# Redesigning a Minibinder Helix by Helix Against a Nucleotidyltransferase Domain

The target is a nucleotidyltransferase domain-containing protein from Deltaproteobacteria bacterium.

Target sequence: MRHIISLSSVKAIYLNREELLEELKKACEDALKKFPTIREILLFGSLARGEETGLSDIDLFIVAENLPDNPFERIKPYFDFFADRLKIGIDIIVVNPSEKENFKELLKNSLPLIVRSKEV

Starting minibinder: MEEEREEDERERRRELRFYRTLLRNLIMRLMMMMEKLFEARRENGEPFTEEDIKRIEEMEEMAEEYLEEWRKMKEALQ

Co-folded model of the target and the binder:
């Protein structure tokens, strides 16, 4: 039995924004375990601004170290990871820490989902 | 079988989203690189290096390749 009851709406898969954000934070915690080089993950776009529609994708901004230059190799592991775990469409941006500085306007109203802490 | 066809269509839509994401990342990085190069030339008179131009051309070629794959997958959905 599918847990989708409505006529294929994103909102029907998740009862509300808070449920979606909880699932997203859990996926981000798992991502930190799988990808040791991830430094932070932020939500941006319409979901971050509270302007989502039933057709909105999840927009994730991923900052990680030691990224390959080849775009396919850089994007695919992270895309597959989140696409496997989330039930709605995703779009991602994956950058190294120095590249993040070029996205100040895009990230103006972003929501940090997770930040890897430096310990010991 | 019907179940197999639904799964294939779902996988195809996921691949379309992947290539959309790939193109978005590549184009954004290309535009940012170009903006920085033009700004450096305008402010400091610094010329574009051959390495800068080659990197831009490589990214343009990859973007053309990814766009072509995206178009093929879109046509397969019809």
């Amino acid at each position: 039995m599918r847990h989708i009851i409505s006529l294929s709406s994103v909102k029907a898969i998740y009862l509300n924004r808070e449920e979606l954000l909880e699932e997203l934070k859990k996926a981000c915690e798992d991502a930190l375990k799988k990808f040791p080089t991830i430094r932070e993950i932020l939500l941006f776009g319409s979901l971050a601004r509270g302007e989502e529609t039933g057709l909105s994708d999840i927009d994730l901004f991923i900052v990680a170290e030691n990224l390959p230059d080849n775009p396919f190799e850089r994007i695919k592991p992270y895309f597959d990871f989140f696409a496997d775990r989330l039930k709605i469409g995703i779009d991602i941006i994956v950058v190294n820490p120095s590249e993040k500085e070029n996205f100040k306007e895009l990230l103006k109203n972003s929501l940090p989902l997770i930040v890897r802490s430096k310990e010991v | 079988m019907e179940e197999e066809r639904e799964e294939d269509e779902r996988e195809r839509r996921r691949e379309l989203r992947f290539y959309r994401t790939l193109l978005r990342n590549l184009i954004m990085r290309l535009m940012m690189m170009m903006e920085k190069l033009f700004e450096a030339r305008r402010e400091n008179g610094e010329p574009f290096t051959e390495e800068d131009i080659k990197r831009i051309e490589e990214m343009e070629e990859m973007a053309e390749e990814y766009l072509e794959e995206w178009r093929k997958m879109k046509e397969a959905l019809q």

The structures here are computed, not measured, and so is every outcome: each is a call based on how a structure prediction model judges the modelled interface.

## R14->S

Problem: R14 sits on the binder's first helix. What happens when this long, positively charged side chain becomes a small, neutral serine?

Solution: Predicted binding is weaker, so the starting design remains the best design so far. In that design, R14 forms salt bridges with the target's D80 and D84 and rests against A83. S14 keeps only a slight touch on F79. Elsewhere, the binder's R55 also loses its salt bridge with the target's D69. The likely reason is charge: serine can't pair with two acids as arginine does.

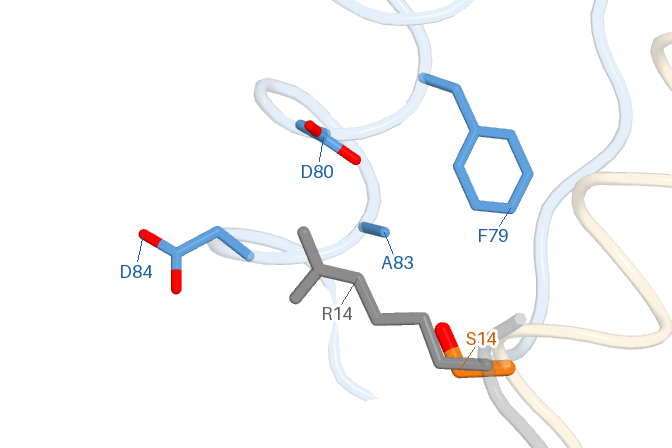
Close-up of R14->S, with the old side chain in gray, the new one in orange and the target's F79, D80, A83 and D84 in blue. Throughout, dashed lines are the polar contacts of just the one model drawn; the text goes by what most predictions agree on, which may be fewer bonds.

## R10->M/L22->I/M32->Y

Problem: Three first-helix positions change together. R10 loses its charge, L22 takes a differently branched shape, and M32 becomes aromatic. How does the variant fare?

Solution: It underperforms in silico by a wide margin, and none of the three mutations is kept. Position 10 has no steady target contact before or after. L22 lies against the target's P71, F72 and I75, and I22 loses P71. M32 touches N102 and F103, while Y32 keeps only N102. The binder's Y66 gains contact with F72, but R55 loses its salt bridge with D69. Reduced nonpolar contact may contribute, though the variant can't say which mutation does the harm.

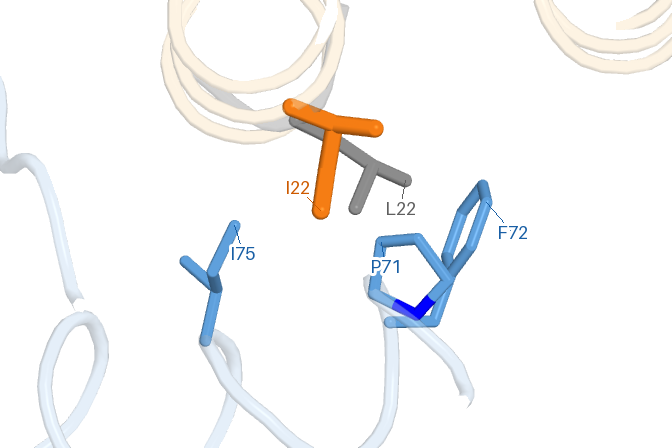
Close-up of L22->I beside the target's P71, F72 and I75.

## R17->A

Problem: R17 is another first-helix arginine. Can alanine, small and uncharged, stand in for it?

Solution: The variant is predicted to bind worse, and R17 stays. The arginine lies along the target's F79 and G89, whereas A17 just grazes F79. Size is the probable explanation, since alanine is too short to cover the same surface.

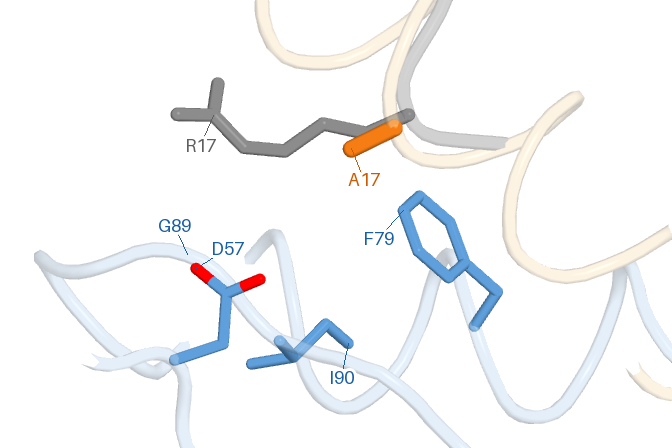
Close-up of R17->A near the target's D57, F79, G89 and I90.

## M62->W

Problem: M62 is on the binder's second helix. What does a swap from flexible methionine to a large, flat tryptophan do?

Solution: Predicted binding is stronger, and M62->W carries forward into the best design so far. M62 touches only the target's P71. W62 still meets P71 and also reaches D69 and N70 in the neighbouring loop. The gain comes despite the binder's E58 now lying near D69, a pairing of like charges. Tryptophan's larger aromatic surface probably accounts for the wider contact.

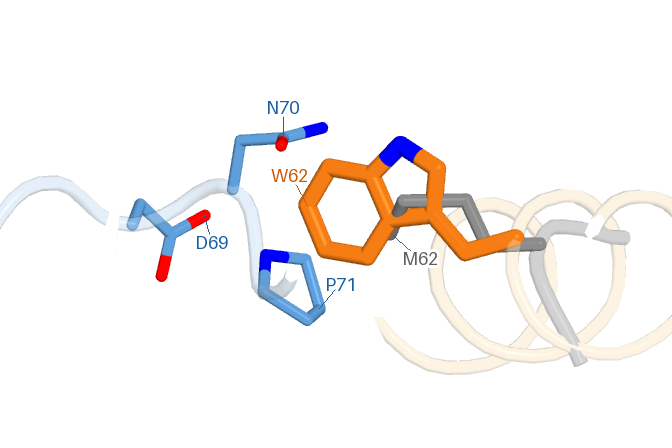
Close-up of M62->W with the target's D69, N70 and P71.

## R17->S/T21->V/M32->V

Problem: This variant puts serine at position 17 and valine at positions 21 and 32, all on the first helix. Does the combination help or hurt?

Solution: Neither, to any clear degree: predicted binding is about the same, and the mutations aren't carried forward. In the best design so far, R17 forms a salt bridge with the target's D57 and lies against F79 and G89, while S17 only skims F79 and I90. T21 touches F79 and I92 and hydrogen-bonds to D91. V21 gives up that bond but stays against all three residues. V32 keeps M32's contact with N102 and loses F103. A cost at one position may be offset at another, but the variant doesn't separate them.

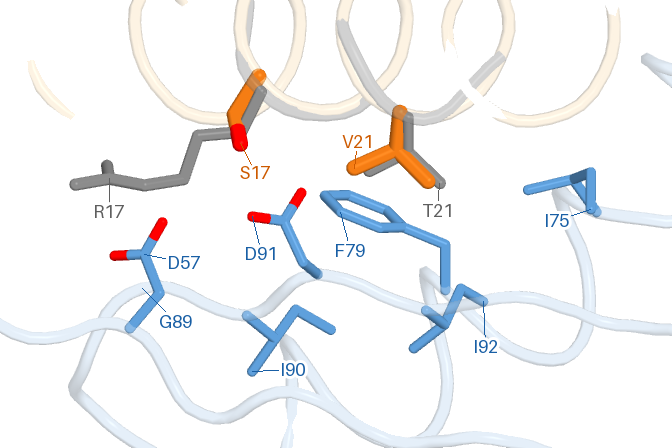
Close-up of T21->V and R17->S around the target's D57, I75, F79, G89, I90, D91 and I92.

## R24->L

Problem: R24 lies midway along the first helix. What if its charge is removed but a fair-sized, greasy side chain is left in place?

Solution: The modelled interface deteriorates, and R24 is retained. The arginine makes salt bridges with the target's D59 and D91 and also lies against F44 and D91. L24 has no steady contact with the target. The binder's R14 picks up contact with F79, which evidently doesn't make up the difference. Leucine is nonpolar and can't answer the two acids, which probably explains the drop.

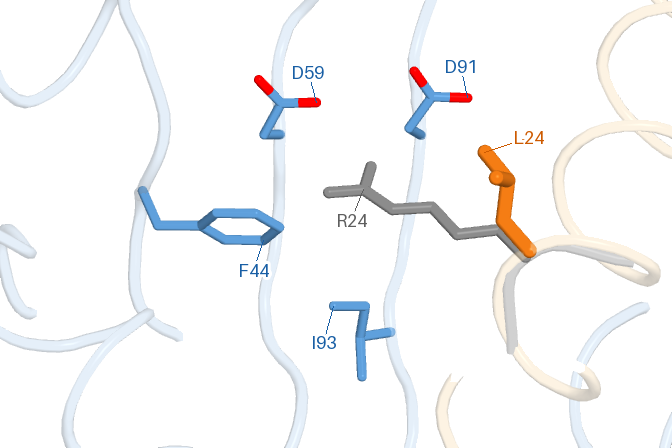
Close-up of R24->L by the target's F44, D59, D91 and I93.

## R17->S/R29->S/W62->Y

Problem: Two first-helix arginines become serine, while the tryptophan on the second helix becomes tyrosine. Does the interface tolerate all three?

Solution: This variant is predicted to weaken binding severely, and nothing is kept. The model can't place any of the three new side chains reliably, so their contacts can't be read. The old ones are clear. R17 pairs with the target's D57 and covers F79 and G89. R29 forms a salt bridge with D69 and hydrogen-bonds to its backbone, despite lying near the like-charged R74. W62 covers D69, N70 and P71. Losing two positive charges beside acids is a plausible cause, but the three effects remain tangled.

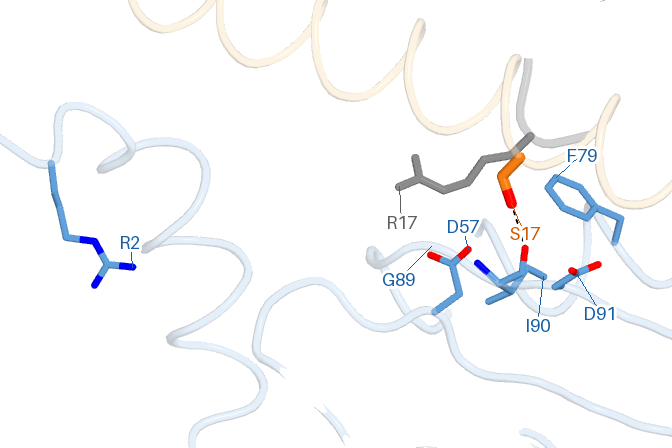
Close-up of R17->S with the target's R2, D57, F79, G89, I90 and D91.

## N25->H/M32->N/Y66->A

Problem: N25 and M32 are on the first helix and Y66 is on the second. What follows from a ring at 25, a polar group at 32 and a bare methyl at 66?

Solution: Predicted binding is much weaker, so all three original residues stay. N25 touches the target's I75 and hydrogen-bonds to the backbone of I92 and V94. H25 touches I75, I93 and V94 but keeps only the bond to V94. N32 holds on to N102 and loses F103. Y66 contacts P71 and F72 and hydrogen-bonds to F72's backbone, whereas A66 makes no steady contact. L22, though unmutated, loses I75. The small alanine probably can't replace what tyrosine provides, but its share of the loss is unknown.

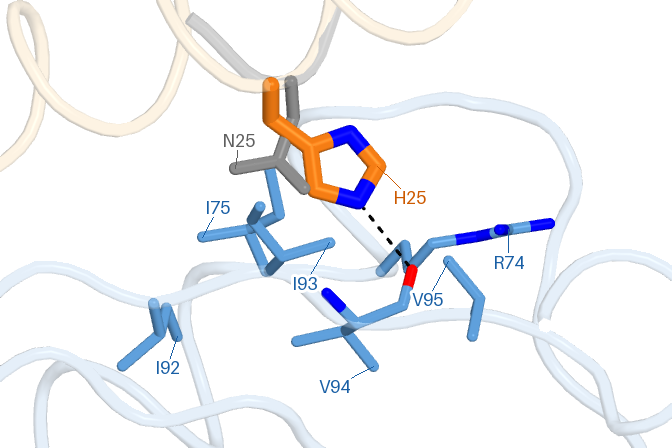
Close-up of N25->H near the target's R74, I75, I92, I93, V94 and V95.

## R20->E/L22->R/R29->G

Problem: Here the first helix has one charge reversed, one charge added and one side chain deleted. Where does that leave the design?

Solution: Far behind the best design so far, in the model's estimate, and the mutations are dropped. None of the new residues has a dependable placement. Before the change, R20 forms a salt bridge with the target's D57 and a hydrogen bond to the backbone of I90. L22 sits against P71, F72 and I75, and R29 pairs with D69. Glutamate would bring negative charge towards an acid, a likely source of trouble, though the other two mutations may matter just as much.

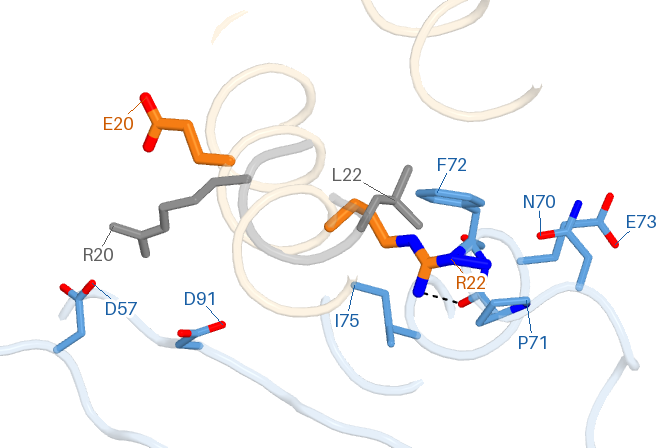
Close-up of L22->R and R20->E among the target's D57, N70, P71, F72, E73, I75 and D91.

## F18->G

Problem: F18 is an aromatic residue on the first helix. What does the design lose if glycine, which has no side chain beyond a hydrogen, takes its place?

Solution: A great deal: the modelled interface deteriorates sharply, and F18 stays. The phenylalanine nestles among the target's F72, I75, K76 and F79. With G18, the model offers no reliable position for the residue. Glycine has no nonpolar surface to fill that space, which probably explains the size of the drop.

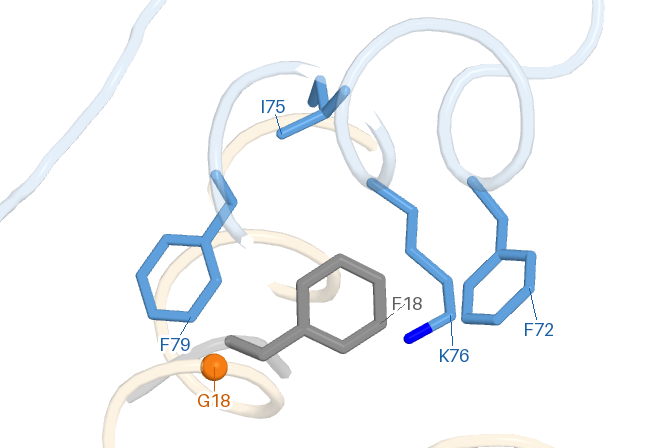
Close-up of F18->G with the target's F72, I75, K76 and F79.

## R17->S/L23->I/N25->F

Problem: Serine at 17, isoleucine at 23 and phenylalanine at 25 all fall on the first helix. How does the variant compare?

Solution: It is predicted to bind far worse, and the best design so far is unchanged. S17 hydrogen-bonds to the backbone of the target's I90, but R17's salt bridge with D57 is gone. Position 23 has no steady target contact either way. F25 lies against P71, R74 and I75, giving up N25's bonds to the backbone of I92 and V94. Nearby, R29 gains a salt bridge with E99, while T21 loses F79 and R24 loses both F44 and its salt bridge with D59. Phenylalanine's side chain can't form N25's hydrogen bonds, which may be part of the cost.

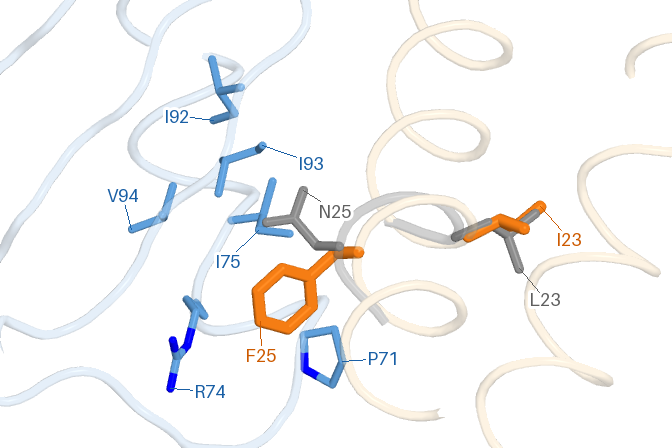
Close-up of N25->F and L23->I by the target's P71, R74, I75, I92, I93 and V94.

## R10->E/R20->Q/M32->W

Problem: Position 10 flips its charge, position 20 loses its charge but stays polar, and position 32 gains a large aromatic ring. Is this a useful set?

Solution: In silico it underperforms the best design so far, and none of it is adopted. R10 sits near the target's like-charged K11, and E10 merely brushes V10. R20 has a salt bridge with D57 and a hydrogen bond to I90's backbone, while Q20 has no steady contact. W32 touches and hydrogen-bonds to N102 but leaves F103. The missing charge at position 20 is a reasonable suspect, not a proven one.

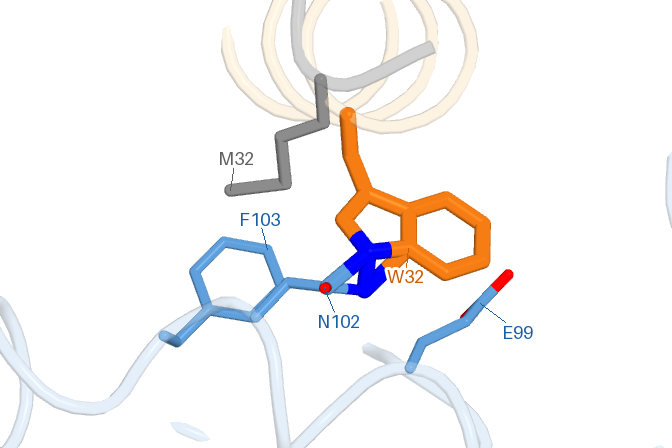
Close-up of M32->W near the target's E99, N102 and F103.

## R24->A

Problem: R24 is tested again, this time with alanine. Does a smaller replacement behave differently from leucine?

Solution: No, predicted binding is again weaker, and the arginine stays. As with leucine, the new residue has no steady target contact, so the salt bridges with the target's D59 and D91 and the contact with F44 disappear. The binder's M28 also loses F103. Both replacements lack a positive charge, which is the likeliest common cause.

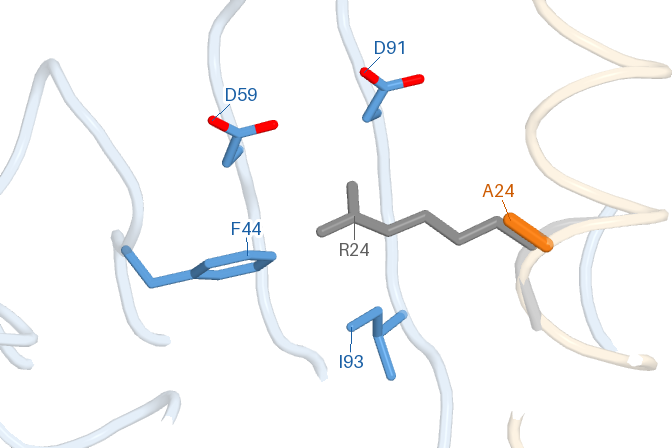
Close-up of R24->A beside the target's F44, D59, D91 and I93.

## F18->Y/T21->R/N25->F

Problem: One aromatic ring gains a hydroxyl, a small threonine becomes a long arginine, and an asparagine becomes phenylalanine. Can the first helix absorb all this?

Solution: The model suggests not: predicted binding drops heavily, and the mutations are discarded. No new side chain is placed with confidence. The contacts at stake are F18's nonpolar cluster of F72, I75, K76 and F79, T21's hydrogen bond to D91, and N25's bonds to the backbone of I92 and V94. Bulk added at positions 21 and 25 may be hard to fit, but the contacts don't settle which mutation matters most.

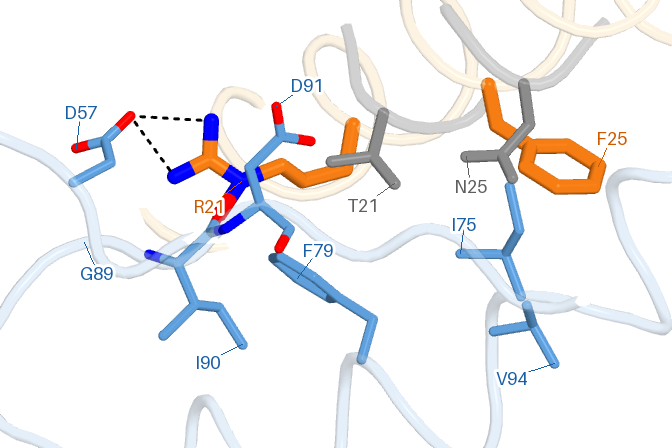
Close-up of T21->R and N25->F around the target's D57, I75, F79, G89, I90, D91 and V94.

## R55->H

Problem: R55 is on the second helix. Can histidine, shorter and less reliably charged, do its job?

Solution: Apparently so, as predicted binding is about the same. With no clear gain, R55 is kept. The arginine forms a salt bridge with the target's D69, and H55 stays with that residue through a hydrogen bond and direct contact. Histidine is still polar enough to partner an acid, which may be why little changes.

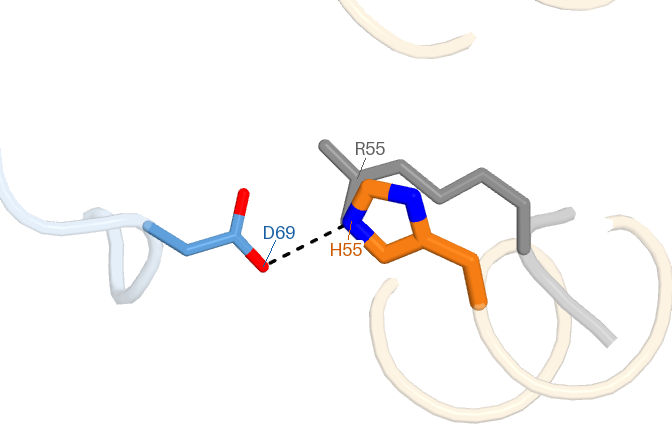
Close-up of R55->H next to the target's D69.

## R29->I

Problem: R29 is on the first helix, close to a positive charge on the target. Is a nonpolar isoleucine a better choice?

Solution: It is predicted to be much worse, and R29 remains. The arginine lies near the target's R74, but it also forms a salt bridge with D69 and a hydrogen bond to that residue's backbone. I29 has no trustworthy placement. Isoleucine escapes the like charge but can't make either polar interaction, and that probably outweighs any relief.

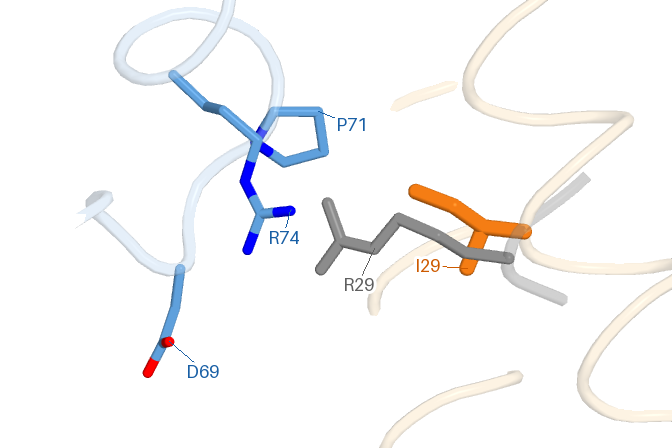
Close-up of R29->I with the target's D69, P71 and R74.

## L26->F

Problem: L26 is a first-helix leucine. Does a larger, aromatic phenylalanine improve on it?

Solution: The variant is predicted to bind far worse, and L26 is kept. Oddly, the local contact grows: L26 only grazes the target's P71, while F26 sits firmly against it. The listed contacts therefore don't explain the result. The extra bulk may disturb something they don't show.

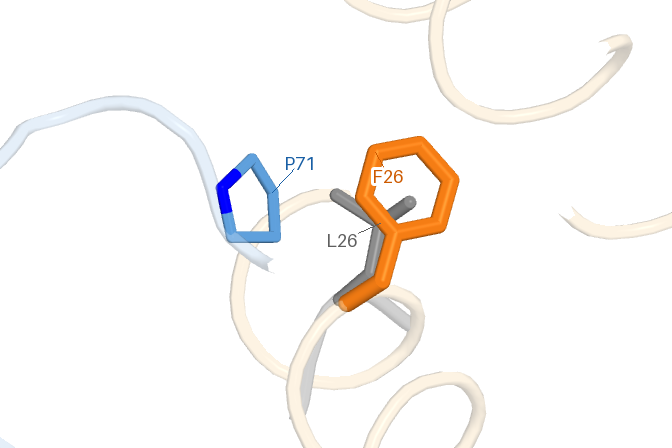
Close-up of L26->F by the target's P71.

## T21->V/M32->V/K54->A

Problem: The two valines return, now with R17 left intact and K54 on the second helix changed to alanine. What does this combination do?

Solution: It outperforms the best design so far in silico, and all three mutations carry forward alongside M62->W. V21 touches the target's F79, D91 and I92, trading T21's hydrogen bond to D91 for nonpolar contact. V32 keeps N102 and loses F103. Position 54 has no steady target contact before or after, while R14 gains F79. Valine's nonpolar side chain may suit the surface near F79 and I92, but the credit belongs to the set.

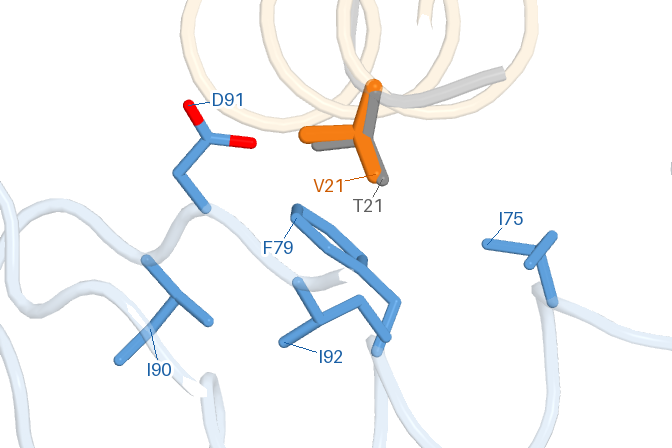
Close-up of T21->V with the target's I75, F79, I90, D91 and I92.

## R17->S/N25->F/E35->R

Problem: Serine at 17 and phenylalanine at 25 are tried on the updated design, with E35 on the first helix switched to arginine. Does the new background change the picture?

Solution: Predicted binding is weaker, and the mutations are rejected. S17 only skims the target's F79 and I90, without R17's salt bridge to D57. F25 meets P71, R74 and I75 but loses the hydrogen bonds to the backbone of I92 and V94. Position 35 has no steady target contact in either form. Lost polar interactions are the likely cause, with the shares unresolved.

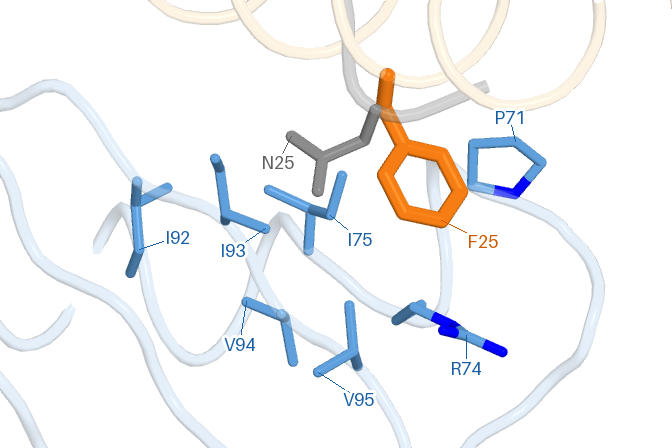
Close-up of N25->F near the target's P71, R74, I75, I92, I93, V94 and V95.

## The overall best design

The best design overall is the starting minibinder with T21->V, M32->V, K54->A and M62->W. It is predicted to bind better than the start.

Final minibinder: MEEEREEDERERRRELRFYRVLLRNLIMRLMVMMEKLFEARRENGEPFTEEDIARIEEMEEWAEEYLEEWRKMKEALQ

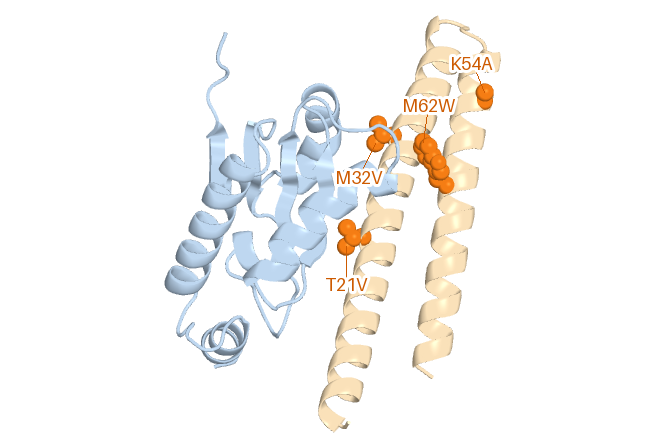
The whole final complex, with the target in pale blue, the binder in pale orange and the side chains that differ from the start as orange spheres.

## What this target wants from a binder

The predictions favor a first helix that brings positive charge to the target's acids. R14 answers D80 and D84, R24 answers D91, and R29 answers D69. Each loses ground when replaced alone by a neutral residue. R17, facing D57, also suffers as alanine, while its serine variants range from no clear change to much worse in mixed company. R20 probably belongs to this group, but it is only ever changed alongside other residues. At position 55, arginine or histidine seems to serve D69.

Between those charges, the target wants nonpolar surface. F18 should stay large and aromatic against F72, I75 and F79; glycine there is costly. L22 seems well suited to the same patch, though its replacements are never tested alone. Valine at 21 and 32 belongs to the winning set, but its individual value is unproven. On the second helix, tryptophan at 62 has the clearest support, reaching D69, N70 and P71.

Some positions call for restraint. Keeping N25 looks wise, because every variant that replaces it does worse, always in company. Y66 deserves similar caution. L26 should not become phenylalanine, even though that adds contact. The broader advice is to avoid stripping charge from arginines that face acids, and not to assume that a bigger side chain or one more contact means stronger predicted binding.